# Nanobody design against a Deinococcus PqqD family protein

Target, a PqqD family protein from Deinococcus (possibly one domain of it): MNQKYEVNPDVLVTDLDDELALLDPHTSRMYTLNAVGRAIWQALRVGGKREDQLVQVVTQEFDVAASQAQADIRTLLGDLDREGLVRRV

Starting nanobody: EVQLVESGGGLVQPGGSLRLSCAASGRTDSTHYLGWFRQAPGKGRELVASIRTSDGRTYYPDSVEGRFTISRDNAKRMVYLQMNSLRAEDTAVYYCAAMRDITDKDGDNYWGQGTQVTVSS

The predicted pose of the binder on its target:
């Protein structure tokens, strides 16, 4: 599937050292991302990405197998989409 | 449910100090970070201090580094922000916050009601 995701541009982003805090100004909800999630978010900020492109980002920066990265990315994108922090394009 | 209540705000002259307090109640075991944000009129909320609950690691943006210190007392369920060398640009409503990881399905996010800090020029 060629489904791409992009960040919701209204989300406010704050560094927490090597992690991130995301603030949705419309719901007043905050979320944190660990180092892997931070890398995924930063890649999505550059432009819309497919899941397989994000797997490449994660496996190039972290010592993790591609199958594990794909599973983790799929879960994270699902969580981000459910909370309105990313959107499908 | 977590409740956060801030206190200690007020009017202070430039160069002065204030200590903000945040009383936390309820279940806090799923909180990943505790922090202080501020919001000046017409601006968005910005982080000014955070502390990671697992190991106590702190973070400050450059605008307050060396002037602000976050600390906590787990036995009293208190979070503090010591603000020194205050400047007019520090004028804002200050909020205590509990932040949860996006992957924590049981977590919610919590803000306090805010406490006003005014630094007169």

The site centres on target strands bearing Leu16 and Met30 to Leu33, flanked by acidic Asp17 to Glu19 and a helix containing Leu76 to Glu83. All three binder CDRs and some framework residues meet it. Numbering is sequential along each chain, without an antibody scheme.

All structures and binding effects here are computed rather than measured. Each mutant is built on and compared with the best design so far, and its changes are kept only if it comes out ahead.

## 1. Positions 99 and 102

Given leucine in place of Met99 and asparagine in place of Ile102, the mutant is expected to fall far short of the starting design. No reliable pose emerges. In the starting binder, Met99 rests on target Met30 and Thr32, and Ile102 on target Tyr31, Leu33 and Glu83, so either change could disturb CDR3 packing.

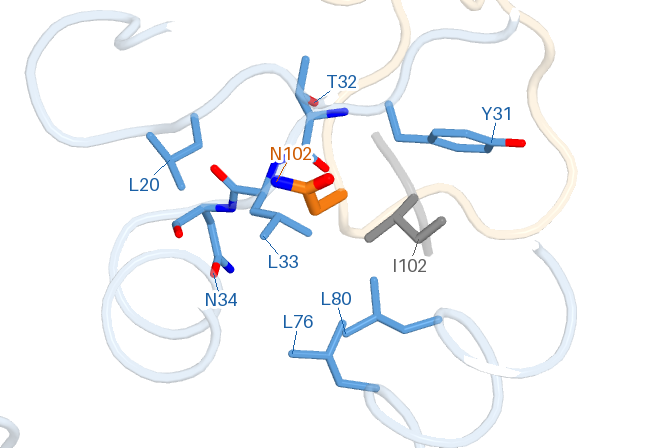
Asparagine in place of Ile102, overlaid on the earlier pose near target Tyr31 and Leu33, with the old side chain gray, the new orange and target residues blue. These views use one predicted model apiece and draw its polar contacts as dashes; only those that persist from model to model count as bonds in the text.

## 2. Positions 33 and 101

Arginine in place of Tyr33 and leucine in place of Asp101 bring a large predicted gain. Binder Arg33 turns a hydrogen bond to target Glu19 into a salt bridge. Leu101 lies against target Thr32, Leu33 and Asn34, which aspartate only grazed. Better charge matching and nonpolar packing may both contribute. Both changes are kept.

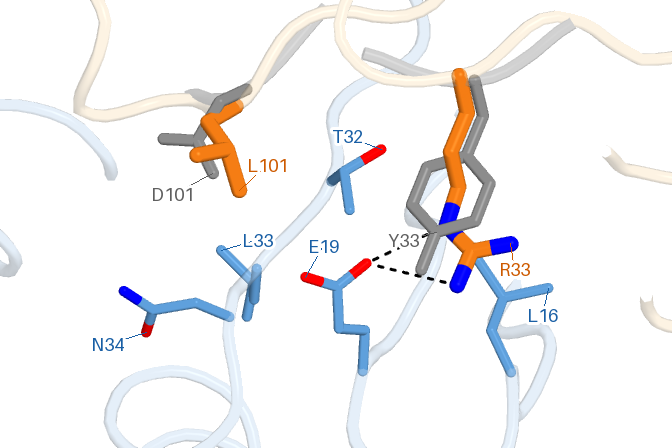
Arginine in place of Tyr33 and leucine in place of Asp101, with target Glu19, Thr32 and Leu33.

## 3. Positions 101 and 108

With methionine in place of Leu101 and glutamate in place of Asp108, the modelled complex is less stable. Methionine reaches the same target residues as leucine, but Glu108 loses the salt bridge to target Arg29. That loss or methionine's greater flexibility could be responsible.

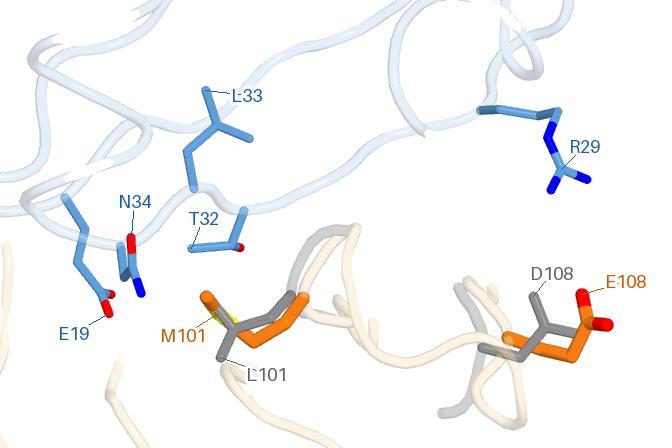
Methionine in place of Leu101 and glutamate in place of Asp108, with target Arg29 and Leu33.

## 4. Positions 32 and 99

Following asparagine in place of His32 and threonine in place of Met99, predicted affinity drops sharply. The binder's placement becomes uncertain. Its His32 had hydrogen-bonded to target Glu19 and its Met99 had covered target Met30, contacts that shorter side chains may struggle to make.

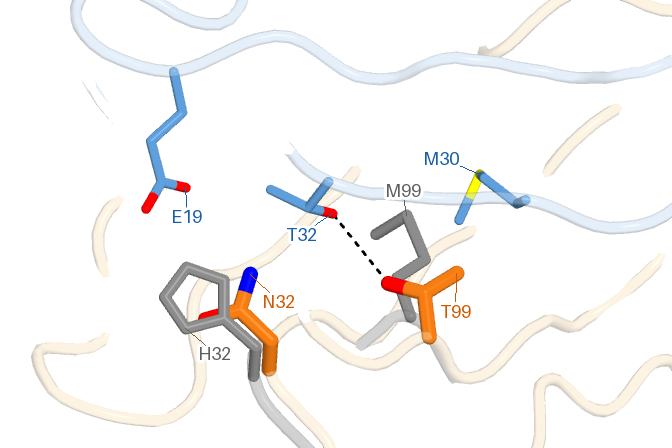
Asparagine in place of His32 and threonine in place of Met99, with target Glu19 and Met30.

## 5. Positions 102 and 103

Arginine in place of Ile102 with histidine in place of Thr103 appears detrimental to predicted binding. Binder Arg102 keeps the backbone hydrogen bond to target Thr32 but gives up packing on target Tyr31, Leu33, Asp79 and Leu80, a patch that probably prefers a nonpolar group. Binder position 103 goes from marginal contact to none that lasts.

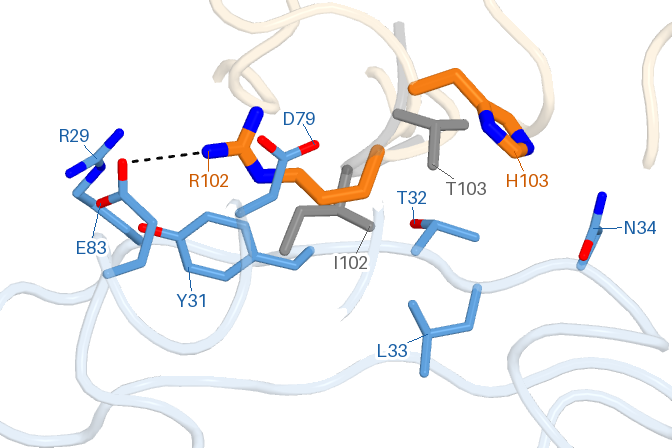
Arginine in place of Ile102 and histidine in place of Thr103, with target Tyr31, Leu33 and Asp79.

## 6. Positions 101 and 108

Given asparagine in place of Leu101 and tryptophan in place of Asp108, expected binding is greatly diminished. There is no dependable pose to inspect. The changes remove both the leucine that covered target Thr32 to Asn34 and the charge that paired with target Arg29.

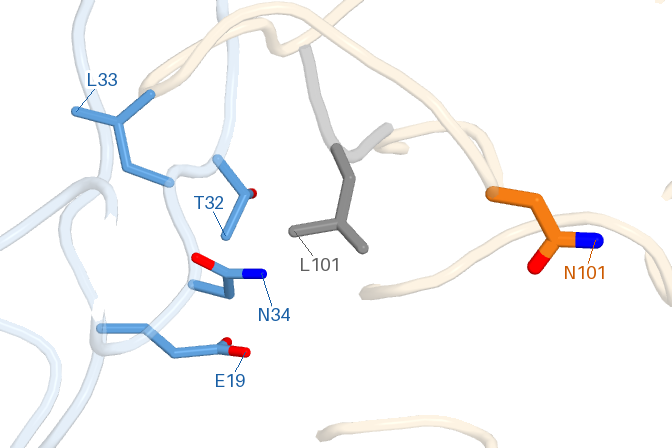
Asparagine in place of Leu101, overlaid on the earlier pose near target Thr32, Leu33 and Asn34.

## 7. Positions 33 and 59

With phenylalanine in place of Arg33 and lysine in place of Tyr59, the mutant is expected to trail the best design so far by a wide margin. Binder Phe33 touches target Leu16, Glu19 and Thr32 but offers the glutamate no polar partner. Lys59 loses tyrosine's packing and its hydrogen bond to the target Asp15 backbone. Either loss may matter.

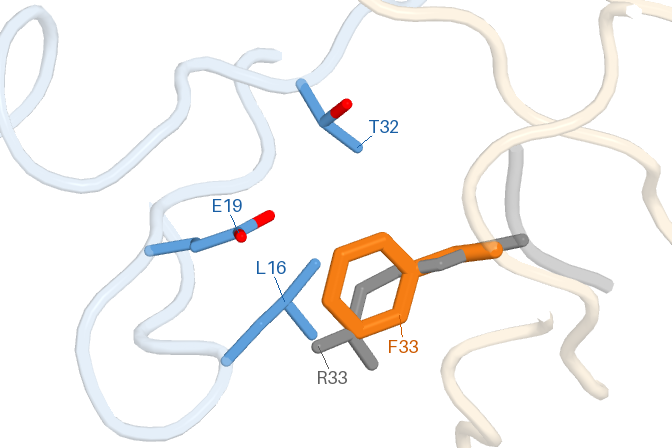
Phenylalanine in place of Arg33, with target Leu16, Glu19 and Thr32.

## 8. Positions 29 and 109

Phenylalanine in place of Asp29 and serine in place of Asn109 yield a predicted gain. Binder position 29 has no lasting target contact before or after. Serine keeps the hydrogen bond to the target Met30 backbone with less packing, and binder Thr103 settles against target Leu76. These contacts do not clearly explain the gain. Both changes are carried forward.

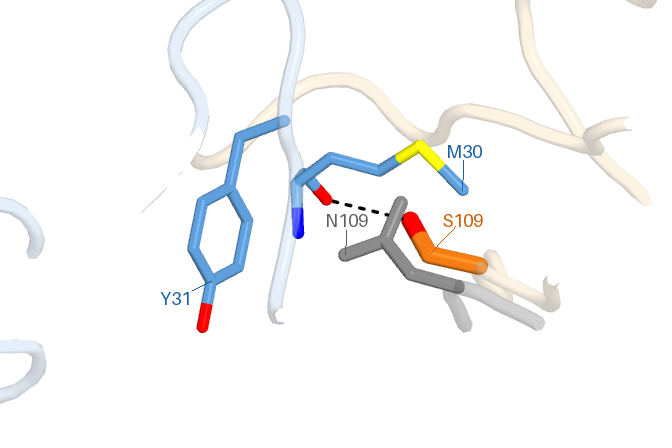
Serine in place of Asn109, with target Met30 and Tyr31.

## 9. Positions 32 and 105

With arginine in place of His32 and glycine in place of Lys105, the modelled complex is much less stable. Binder Arg32 forms a salt bridge with target Glu19 but loses histidine's packing there and on target Thr32. Glycine ends a salt bridge to target Asp79, along with a like-charge approach to target Arg82. The new pairings, including binder Asp108 with target Arg29, seem not to compensate.

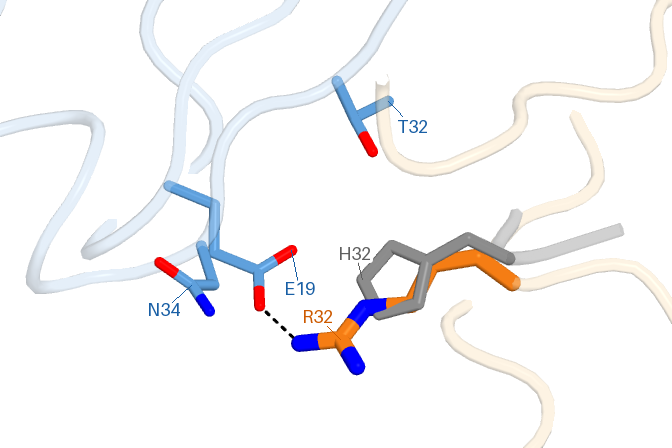
Arginine in place of His32, with target Glu19 and Thr32.

## 10. Positions 101 and 109

Following glutamate in place of Leu101 and asparagine in place of Ser109, predicted affinity decreases. Binder Glu101 abandons leucine's packing and brings negative charge near target Glu19, which probably repels it. The restored Asn109 touches target Arg29 but lacks the hydrogen bond to target Met30.

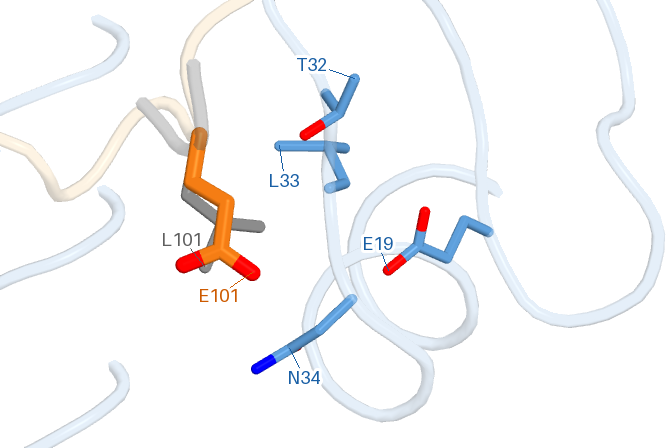
Glutamate in place of Leu101, with target Glu19, Thr32 and Leu33.

## 11. Positions 57 and 59

Asparagine in place of Arg57 with alanine in place of Tyr59 appears beneficial to predicted binding. The salt bridge from binder position 57 to target Asp17 disappears, and Ala59 retains only target Leu16, while binder Arg33 gains packing on target Thr32. Smaller CDR2 side chains may let the binder seat better, though the contacts leave this open. Both changes are kept.

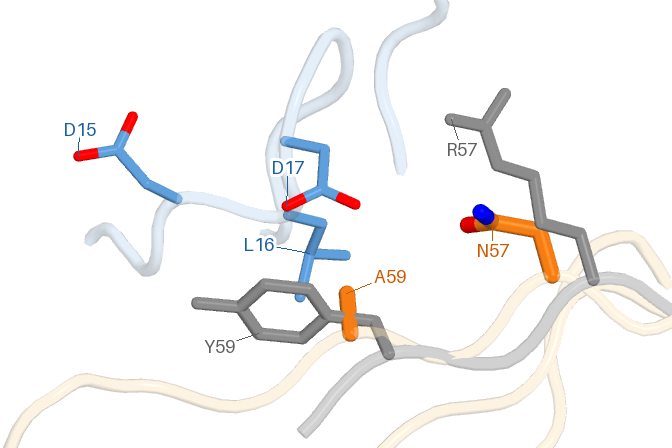
Alanine in place of Tyr59 and asparagine in place of Arg57, with target Asp15, Leu16 and Asp17.

## 12. Positions 50 and 99

Given tryptophan in place of Ser50 and tryptophan in place of Met99, expected binding is far weaker. Both rings add contacts, Trp50 with target Leu16 and Glu19, and Trp99 with target Tyr31 and Thr32. However, binder His32 leaves target Glu19 and binder Arg33 leaves target Leu16, suggesting that the bulk displaces CDR1.

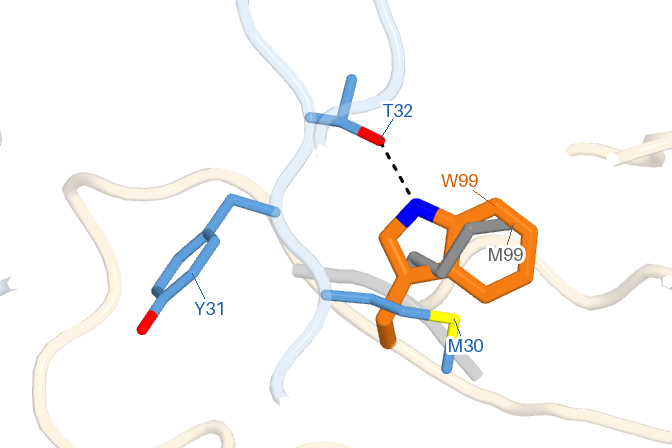
Tryptophan in place of Met99, with target Met30, Tyr31 and Thr32.

## 13. Positions 100 and 101

With glycine in place of Arg100 and arginine in place of Leu101, the mutant is expected to fall well below the best design so far. Gly100 keeps its backbone pairing with target Thr32 but loses packing on target Tyr31. Arg101 only skims the surface, losing leucine's packing and a hydrogen bond to target Thr32. Backbone pairing alone seems insufficient.

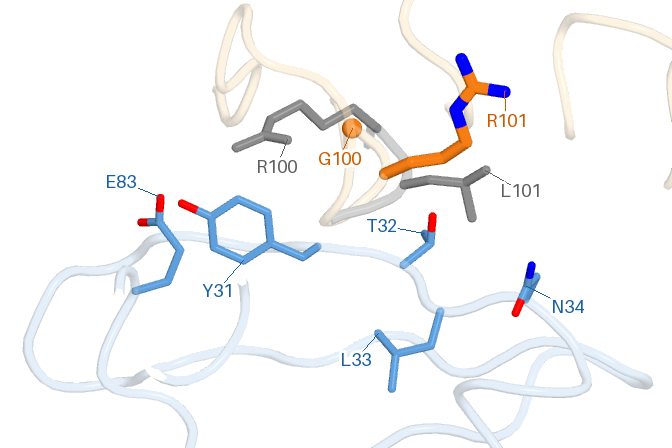
Glycine in place of Arg100 and arginine in place of Leu101, with target Tyr31, Thr32 and Leu33.

## 14. Positions 50 and 101

Tyrosine in place of Ser50 and valine in place of Leu101 bring a large predicted loss. Valine just brushes target Thr32 and seems too short to reach target Leu33 and Asn34. Binder Tyr50 hydrogen-bonds to target Glu19, but binder His32 and Arg33 lose the same contacts as in mutant 12, again suggesting crowding.

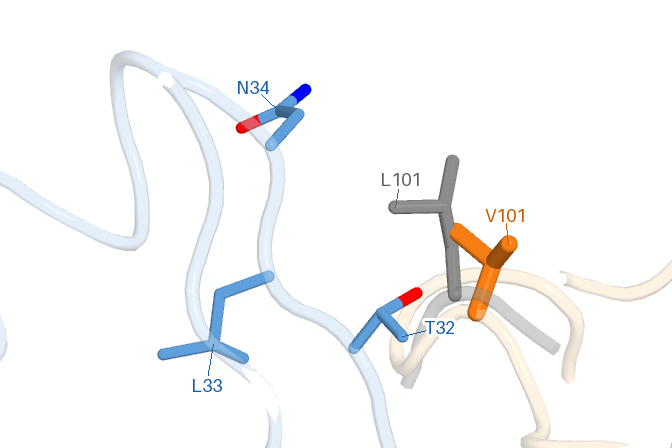
Valine in place of Leu101, with target Thr32, Leu33 and Asn34.

## 15. Positions 59 and 102

With proline in place of Ala59 and serine in place of Ile102, the modelled complex is less stable. Proline keeps target Leu16 and adds target Asp17. Serine preserves the backbone bond to target Thr32 but none of isoleucine's packing between the target's strand and helix, the likelier cost. Neighbouring binder Leu101 also loses target Leu33.

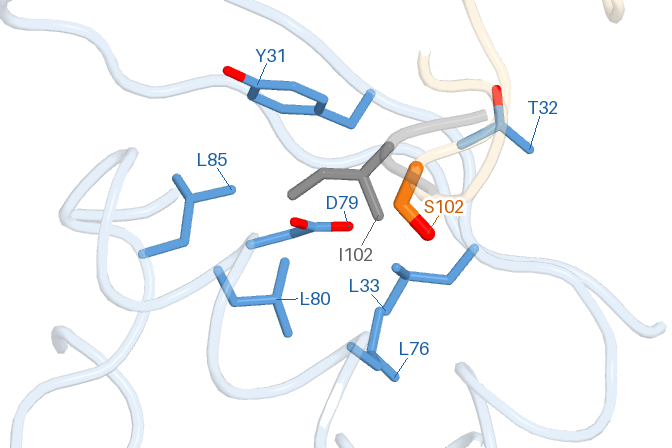
Serine in place of Ile102, with target Tyr31, Leu33 and Leu80.

## 16. Positions 97 and 99

Following tyrosine in place of Ala97 and histidine in place of Met99, predicted affinity falls steeply. Both still touch target Met30, and His99 trades packing on target Thr32 for a hydrogen bond. Binder Arg100 loses a hydrogen bond to target Thr32 and binder Leu101 loses target Leu33, so the rings may push CDR3 out of position.

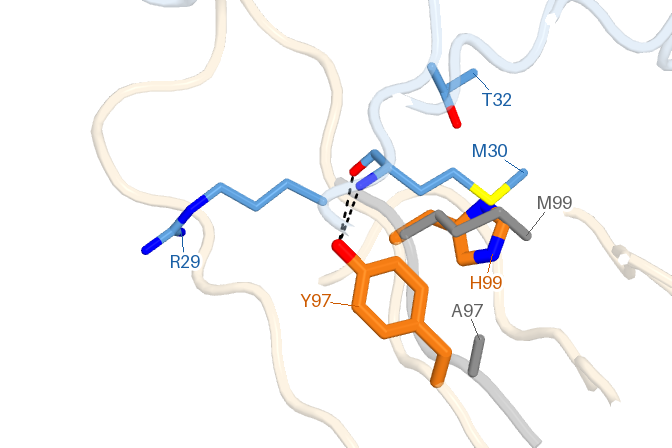
Histidine in place of Met99 and tyrosine in place of Ala97, with target Met30 and Thr32.

## The best design and what the target wants

Mutant 11 is the best overall, with a confidently modelled interface and predicted binding far better than the start. It carries Phe29, Arg33, Asn57, Ala59, Leu101 and Ser109.

Final sequence: EVQLVESGGGLVQPGGSLRLSCAASGRTFSTHRLGWFRQAPGKGRELVASIRTSDGNTAYPDSVEGRFTISRDNAKRMVYLQMNSLRAEDTAVYYCAAMRLITDKDGDSYWGQGTQVTVSS

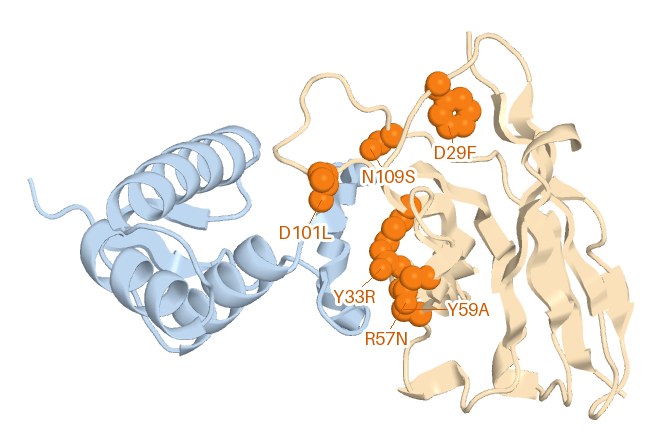
The whole final complex, with the target pale blue, the binder pale orange and side chains that differ from the start as orange spheres.

Changes always come in pairs, so single-position preferences are inferences. The predictions favor a CDR3 that pairs its backbone with target Thr32 through binder Arg100 and Ile102, supported by well-fitting nonpolar side chains: Met99 on target Met30, Leu101 along target Thr32 to Asn34, and Ile102 against target Tyr31, Leu33 and Leu80. Binder Phe37, Ala97 and Trp111 also surround target Met30.

For the acidic flank, they favor binder His32, Arg33 and Arg52 around target Glu19, with Arg52 also reaching target Asp18. Binder Lys105 pairs with target Asp79, while small residues do well at binder positions 59 and 109, and the salt bridge to target Asp17 seems dispensable.

The predictions argue against replacing binder Met99, putting polar, charged or shorter side chains at 101 and 102, and adding large rings at 50 or 97, where new contacts come with the loss of existing ones.